# Nanobody variants against a Haematobacter biotin carboxyl carrier protein

The target is the biotin carboxyl carrier protein subunit of acetyl-CoA carboxylase from Haematobacter.

Target sequence: MIEPAQIRELARFAAARQVTQLEISMGEESVILRLPARRPTAEPPVTPATSAPVVVKSPAFGRFQNTHAGDRVMEGAILGHVRLDTLLVPVRAPLAGCVADLPKDGAIIGFGDVVTTIQPEATC

Starting nanobody, numbered sequentially along the chain: QVQLVESGGGLVQAGGSLRLSCVVSGSVSHVLYTGWYRQAPGKQRELVAAILSSGRTDYVDSVKGRFTISKDNAKKTVYLQMNSLKPEDTADYFCNLVYYSPGEIKVWGQGTQVTVSS

Predicted structure:
């Protein structure tokens, strides 16, 4: 049984990292936490004229689960997950564009480490 | 305020050994993990080894079997034992600590240079 205190700690952890959904699995039990989204980027960091790559940093320590196929992503697409024990933290694309190489499945990733870069769509 | 001081770097021949130390000063609770990173000239900093608060360790594939991370809580020190050193291990080595207070805080040391001659 997942205890309420653990759920609260994970929700606080996720909210601090702007994670909007967590799935926690323990045997046959699972809990999905849906957290309030950060204010949608109605004025996204869309820099229409800029071609500068955007760095995507890891939101957590763990092992990278590479589930992305292809070289292009839409804004908000899941690039993969960082797994620590039963916690899966999604790594999301902050904008549409061409994604550089992602870490291999199972790669060790630290908090704040570079996961990849995304070249904005205008230049790819 | 938490500070990290690395020591133990130097020049060593290929096949040799070095032991890096990272002394944690200041008061810290709820440590999530301590890690050793390295950065060779012109390359990105990479995580080499990590030790979690539970004592679990993990390593990048290129150093498995050669490097061992350990900690001594009484001395507030984290070690990286590096054996069978190769020229490609030449880099600046950085100690990194991540703890919770509130929110995750990441602290770096100043680095210590390791040079492995062929």
């Amino acid at each position: 049984m997942i205890e309420p205190a653990q759920i609260r700690e994970l929700a606080r952890f996720a909210a601090a990292r702007q994670v909007t959904q967590l799935e926690i699995s323990m045997g046959e039990e699972s809990v999905i936490l849906r957290l309030p989204a950060r204010r949608p980027t109605a004025e996204p960091p869309v820099t229409p004229a800029t071609s500068a790559p955007v760095v995507v940093k890891s939101p957590a320590f763990g092992r990278f689960q590479n589930t992305h196929a292809g070289d292009r992503v839409m804004e908000g697409a899941i690039l993969g997950h960082v797994r620590l024990d039963t916690l899966l933290v999604p790594v999301r694309a902050p904008l549409a564009g061409c994604v550089a190489d992602l870490p291999k499945d199972g790669a060790i990733i630290g908090f704040g480490d570079v996961v990849t870069t995304i070249q904005p769509e205008a230049t790819c | 305020q938490v500070q990290l001081v690395e020591s133990g770097g130097g020049l060593v021949q290929a096949g040799g050994s070095l032991r890096l130390s990272c002394v944690v000063s200041g008061s810290v609770s709820h440590v999530l993990y301590t890690g050793w990173y390295r950065q060779a000239p012109g390359k990105q900093r990479e995580l080499v080894a990590a030790i979690l608060s539970s004592g679990r360790t993990d390593y990048v594939d290129s150093v498995k079997g050669r490097f061992t991370i350990s900690k001594d809580n009484a001395k507030k020190t984290v070690y990286l034992q590096m054996n069978s050193l190769k020229p490609e291990d030449t880099a600046d080595y950085f100690c990194n600590l991540v703890y919770y207070s509130p929110g995750e805080i990441k602290v770096w040391g100043q680095g210590t240079q390791v040079t492995v001659s062929s």

All structures and changes in binding described here are computational predictions, and none has been checked by measurement.

1. L52W and D58F both alter the binder's CDR2, where L52 rests against target F61 and L84, and D58 forms a salt bridge with target R63 and touches I108. The variant is predicted to perform far worse than the running best, here the starting design, which stays. The model cannot place it reliably on the target. Losing the charge partner of R63 or crowding F61 with large rings could each be responsible.

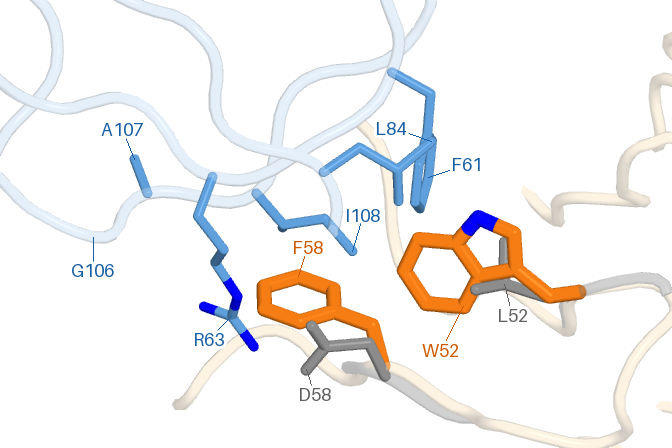
L52W and D58F overlaid on the earlier pose near target F61, R63, L84 and I108, with old side chains gray, new ones orange and target residues blue. Here and below, any dashes link polar atoms that lie close in one sampled model; a bond that most other predictions lack is treated as absent in the text.

2. Y33N shortens a CDR1 tyrosine that lies against target F61 and hydrogen bonds to the backbone of F111, while Y100Q replaces a CDR3 residue that only grazes target R12. Introduced together, they severely impair predicted binding and are dropped. No dependable pose emerges. Y33 has more to lose, and asparagine probably cannot both cover F61 and reach F111, though the pairing leaves the cause open.

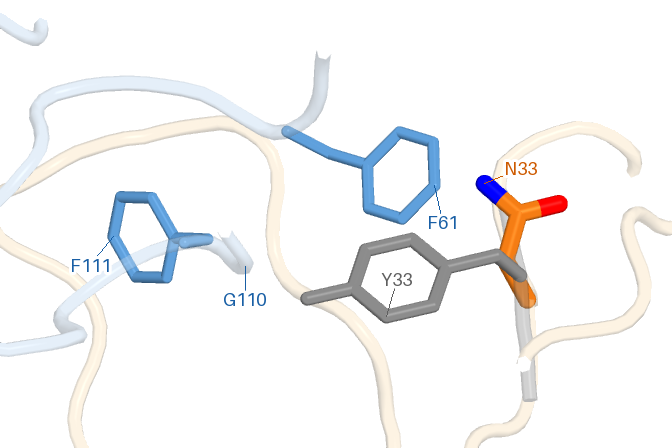
Y33N overlaid on the earlier pose, beside target F61, G110 and F111.

3. L52F and D58R return to the binder leucine that meets target F61 and L84 and the aspartate that pairs with target R63. Where these mutations are made, predicted affinity slips sharply, and the starting design is kept. The binding mode is again uncertain. An arginine facing R63 would turn attraction into repulsion, and the rigid phenylalanine may fit poorly where leucine sat.

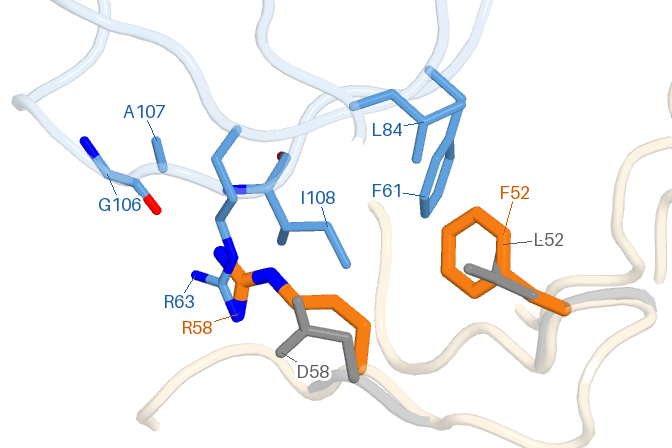
L52F and D58R overlaid on the earlier pose, near target F61, R63, L84 and I108.

4. D58E lengthens by one methylene the binder side chain that pairs with target R63 and touches I108. The mutation is predicted to be favorable for binding and enters the running best. E58 keeps both interactions and also lies against target F61, although binder E104 loses its packing and salt bridge with target R17. The longer chain probably lets the carboxylate serve R63 while its carbons cover more hydrophobic surface.

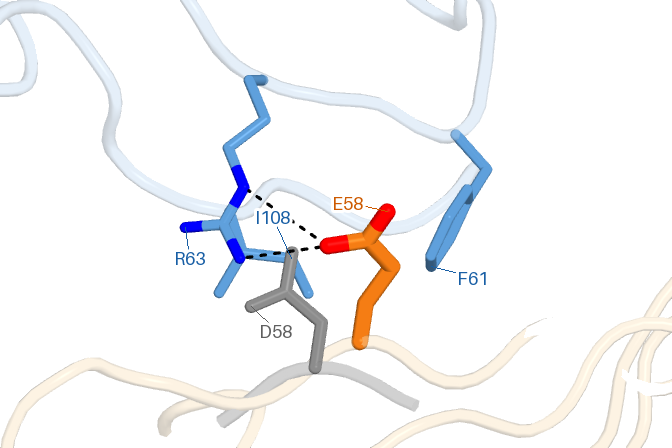
D58E with target F61, R63 and I108.

5. S54Y enlarges a CDR2 serine with no stable target contact, and K106R changes a CDR3 lysine that hydrogen bonds to the backbone of target F111 and forms a salt bridge with D113. With the pair, predicted affinity rises, and both mutations are carried forward. The pose shifts: Y54 touches target L10 and hydrogen bonds to D85, R106 keeps the lysine's bonds while lying against F111 and G112, and binder V60 reaches target I108. The tyrosine's reach and the arginine's broad, flat tip could both help, but their shares cannot be separated.

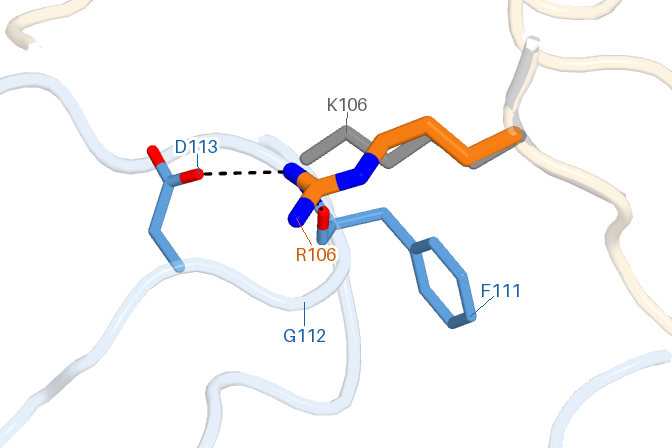
K106R with target F111, G112 and D113, the old binder overlaid on the new pose.

6. Y54P replaces the binder tyrosine that meets target L10 and D85. Y100V replaces one that, in the current pose, lies against target A16 and R38 and hydrogen bonds to R38. The variant's predicted affinity decreases, so the running best stands. Neither new residue holds a lasting contact, and binder L52 loses target L84, although binder D61 gains a salt bridge with target R63. Both replacements probably lack the reach of tyrosine, and proline may also distort CDR2.

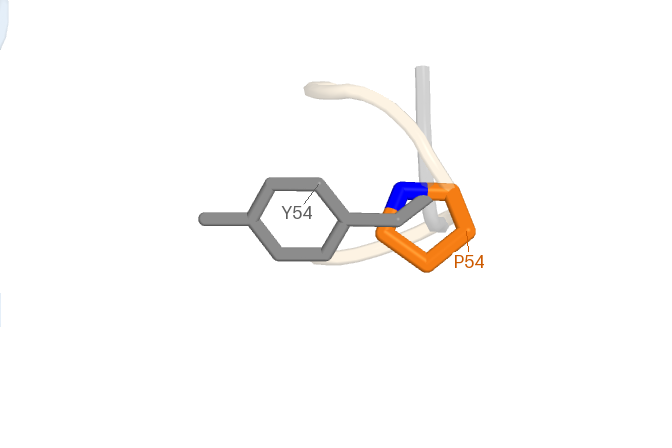
Y54P, the old binder overlaid on the new pose, with no target residue close enough to be drawn.

7. Y33L comes with Y100V. Binder Y33 currently contacts target F61 and F111 and bonds to the F111 backbone, while Y100 engages A16 and R38. Against the target, this variant is predicted to perform far worse than the running best and is set aside. L33 still touches both phenylalanines but makes no hydrogen bond, V100 only brushes target R12 and A16, and binder E104 loses F111. New contacts elsewhere, including binder S53 with target E9, do not compensate. Hydrophobic contact alone may be insufficient at position 33.

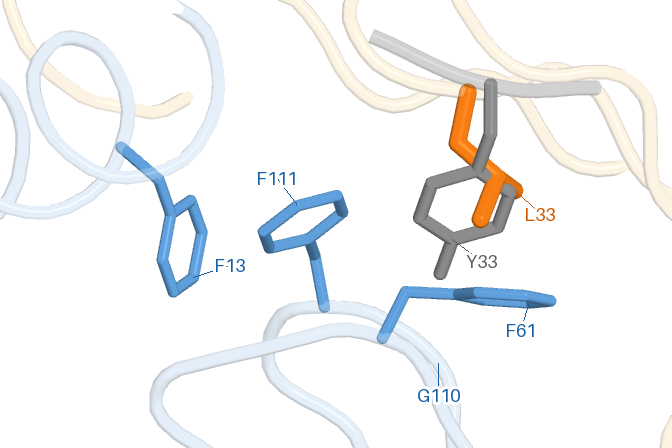
Y33L with target F13, F61, G110 and F111.

8. R56K changes the CDR2 arginine that forms a salt bridge with target D85, and Y100D puts an acid in place of the tyrosine beside target A16 and R38. In the model these mutations greatly impair binding, and neither is kept. K56 retains the salt bridge and touches target L84, while D100 pairs with target R12. However, the pose moves, and binder V98 and E104 both lose target F111. A new charge pair seems a poor exchange for that hydrophobic contact.

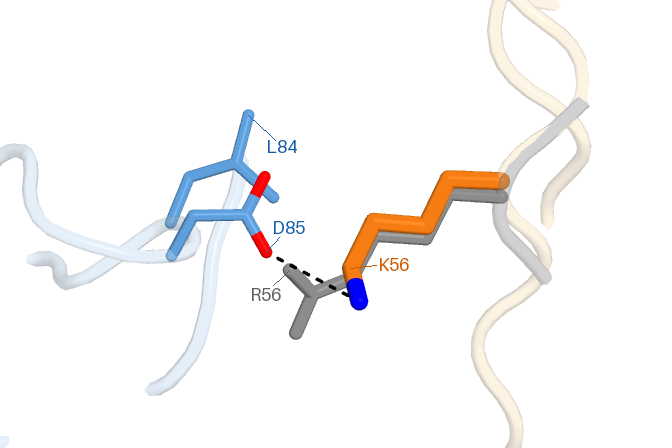
R56K with target L84 and D85.

9. H30E and L32W alter the binder's CDR1, where H30 touches target R12 and L32 touches target F13. Where both are made, computed affinity slips, leaving the running best unchanged. E30 forms a salt bridge with R12, and W32 spreads across target F13, A60, F61 and F111. Binder Y100 also gains target E9, but Y54 loses its hydrogen bond to target D85. That loss may matter, yet the mostly richer contacts do not readily explain the result.

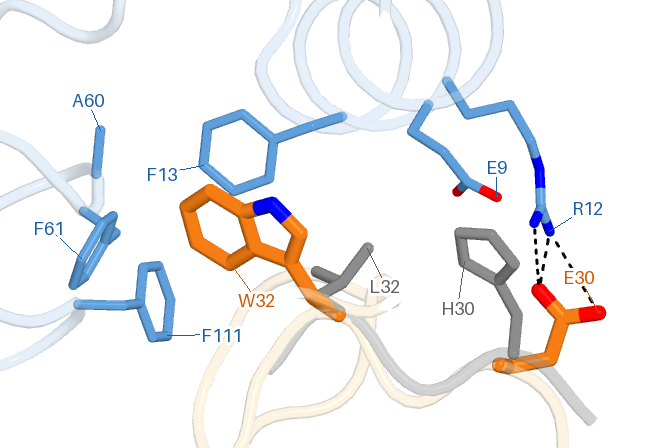
H30E and L32W with target E9, R12, F13, A60, F61 and F111.

10. Y33R puts a positive charge at the binder position that meets target F61 and F111, and Y54F removes the hydroxyl from the residue that touches target L10 and bonds to D85. The combination is predicted to be highly unfavorable for binding and is discarded. It yields no trustworthy pose. Arginine is probably a poor substitute for a ring beside these phenylalanines, and F54 has no side-chain donor for D85.

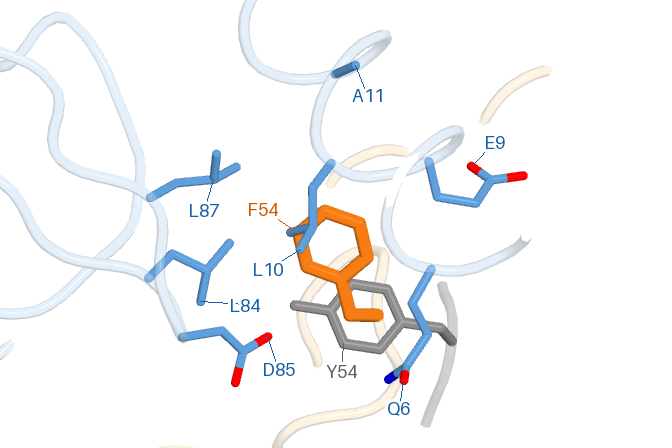
Y54F overlaid on the earlier pose, near target Q6, E9, L10, L84 and D85.

11. L32N makes polar the binder residue touching target F13, while Y100E replaces the tyrosine against target A16 and R38. With these mutations, predicted affinity falls, and the running best is retained. N32 touches and hydrogen bonds to target R17, whereas E100 scarcely reaches R12. Binder D61 gains a salt bridge with target R63, and Y54 again loses its bond to D85. The new polar contacts apparently do not repay the lost packing and hydrogen bonds.

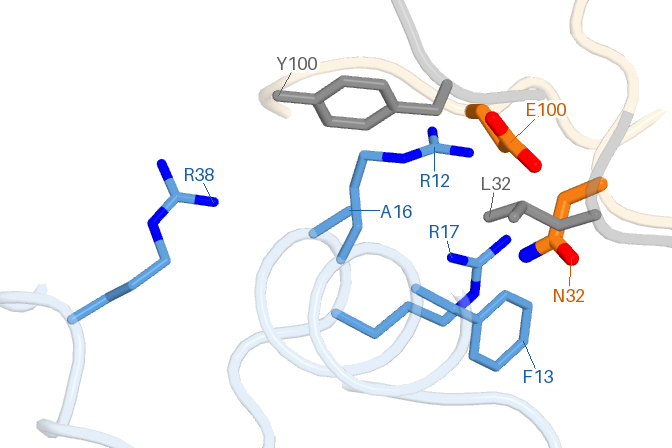
L32N and Y100E with target R12, F13, A16, R17 and R38.

12. S29P changes a CDR1 serine that has no persistent target contact, and E104L changes a CDR3 glutamate lying against target F111. The variant's predicted affinity increases, and it becomes the running best. P29 also stays clear of the target and L104 still meets F111, so the contacts alone do not explain the gain. Leucine plausibly suits an aromatic neighbor better than an acid without a target charge partner, and proline may stiffen CDR1. Neither is tested alone.

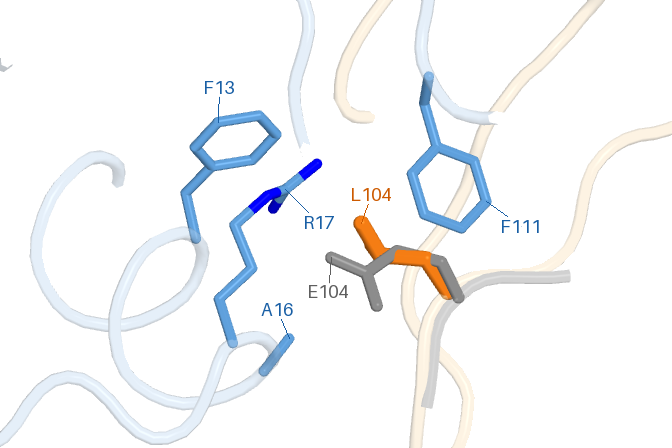
E104L with target F13, A16, R17 and F111.

13. H30Y changes a binder residue that now makes no regular target contact, and L52Q makes polar the leucine against target F61 and L84. The variant is predicted to perform worse than the running best and is not adopted. Y30 finds no partner, while Q52 keeps F61 but loses L84. An amide is probably less suited than leucine to this hydrophobic spot.

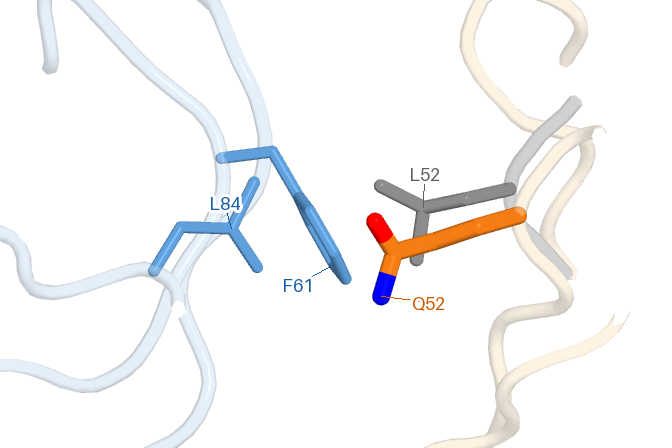
L52Q with target F61 and L84.

14. Y33F removes the hydroxyl from the binder tyrosine that contacts target F61 and bonds to the F111 backbone. R56N shortens and neutralizes the arginine that pairs with target D85 and now also touches L84. Introduced into this binder, they strongly impair predicted binding and are left behind. The model settles on no reliable pose. Each mutation removes a group that appears to anchor the binder, so the missing hydroxyl cannot take the blame alone.

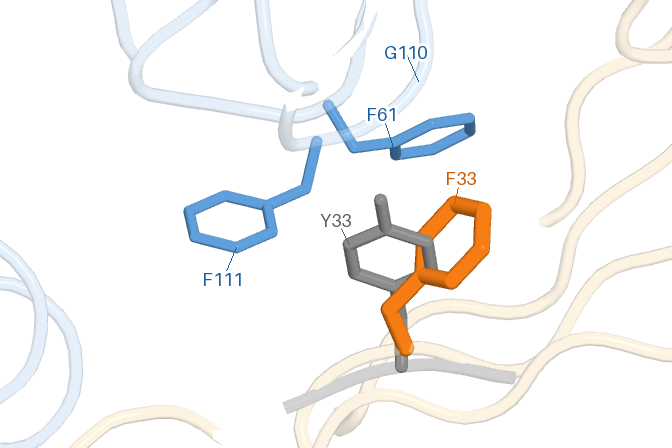
Y33F with target F61, G110 and F111.

15. R56H and R106V replace two binder arginines. R56 meets target L84 and D85, while R106 lies against target F111 and G112, bonds to their backbones and pairs with D113. Where both are replaced, expected affinity drops steeply, and the running best holds. No convincing pose is found. Histidine is shorter and mostly neutral, and valine has no polar group, so both target aspartates probably lose a charge partner.

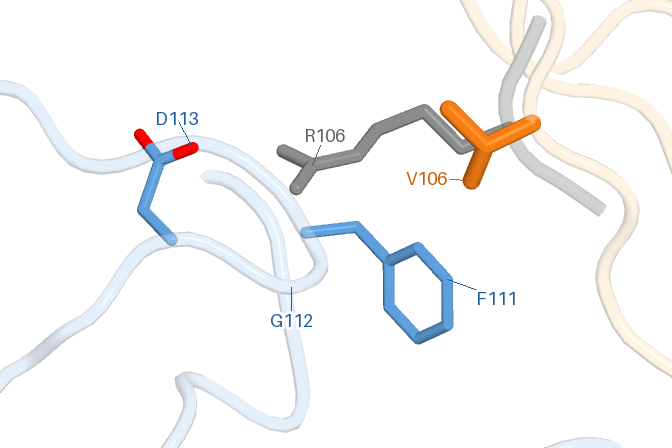
R106V overlaid on the earlier pose, beside target F111, G112 and D113.

16. Y33W enlarges the binder ring that meets target F61 and the F111 backbone, and Y59R changes a CDR2 residue whose backbone hydrogen bonds to target R63. The pair is predicted to be very unfavorable for binding and is not kept. W33 touches F61 and F111 without the hydrogen bond, and R59 only skims R63 and I108. Binder L47 loses F61, and R106 no longer packs against F111. The larger ring may unsettle its neighbors, and R59 brings a like charge near R63.

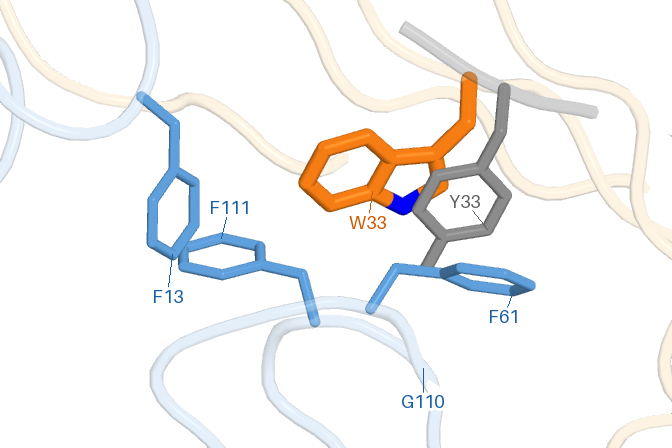
Y33W with target F13, F61, G110 and F111.

17. L52Q is now made alone, at the binder leucine against target F61 and L84. With this mutation, predicted affinity falls, and the running best keeps L52. This time Q52 touches both target residues, so no lost contact explains the decline. The likely cost is placing a polar amide against nonpolar side chains, which could also account for variant 13 without any contribution from H30Y.

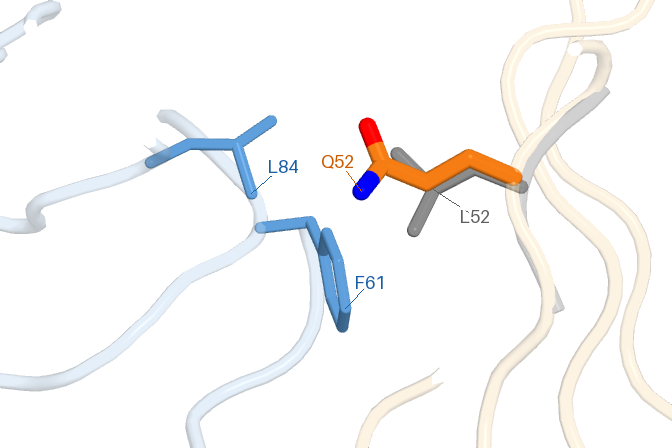
L52Q with target F61 and L84.

18. Y33W and Y54F replace two binder tyrosines, the first contacting target F61 and the F111 backbone, the second bonding to target D85. The variant's predicted affinity decreases greatly, and the running best remains. W33 touches target G110 and F111 but loses F61 and the hydrogen bond. F54 meets target Q6 and E9 instead of D85, while binder L104 gains target F13. The added packing apparently cannot replace what the tyrosines supply.

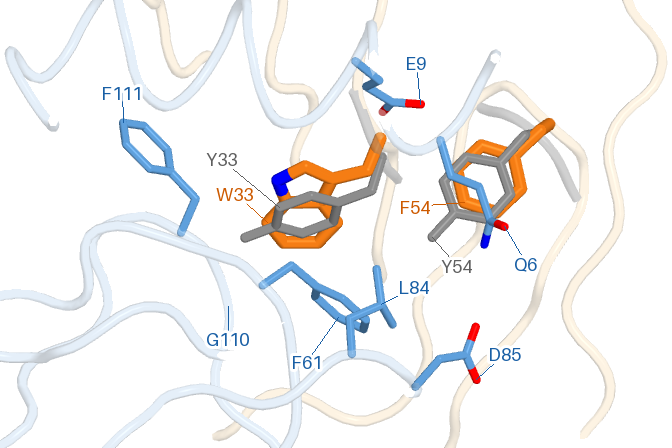
Y33W and Y54F with target Q6, E9, F61, L84, D85, G110 and F111.

The best design overall is variant 12, carrying S29P, S54Y, D58E, E104L and K106R. It is predicted to bind far better than the starting nanobody, with moderate confidence in the modelled interface.

Final sequence: QVQLVESGGGLVQAGGSLRLSCVVSGSVPHVLYTGWYRQAPGKQRELVAAILSYGRTEYVDSVKGRFTISKDNAKKTVYLQMNSLKPEDTADYFCNLVYYSPGLIRVWGQGTQVTVSS

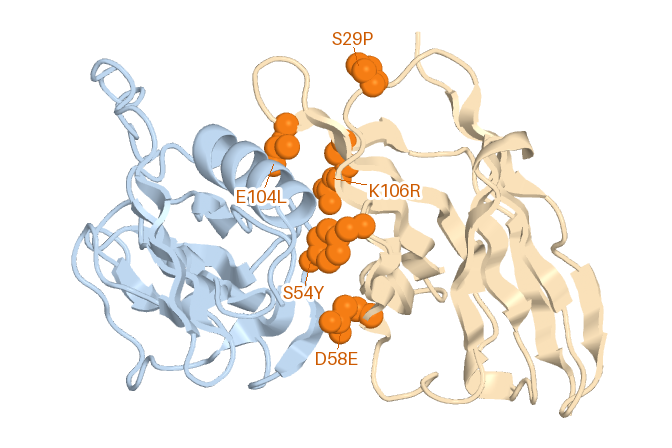
The final complex, with the target pale blue, the binder pale orange and side chains that differ from the start shown as orange spheres.

The predictions favor a binder that covers the target's hydrophobic residues and matches the charges around them. Binder Y33, L47, A50, L52 and E58 gather on target F61, with L47, E58 and V60 covering I108, and V98, L104 and R106 covering F111. Leucine is preferred at binder position 52, where glutamine alone lowers predicted affinity and aromatic replacements appear only in much poorer pairs. Tyrosine is favored at 33, probably because it combines a ring with a bond to the target's F111 backbone. Every variant replacing it fares far worse, although each carries a second mutation.

Around this patch, the models favor an acid at binder position 58 for target R63, with glutamate ahead of aspartate. Target D85 is served by binder Y54 and R56, and target D113 by binder Y37 and R106, the latter also bonding to the backbone of the F111–G112 loop. The predictions argue against removing these charge partners, placing positive charge near target R63, or trading these hydrogen bonds for bulk. They also give no support to pursuing target R12 or R17, since variants that gain polar contacts there are predicted to bind less well.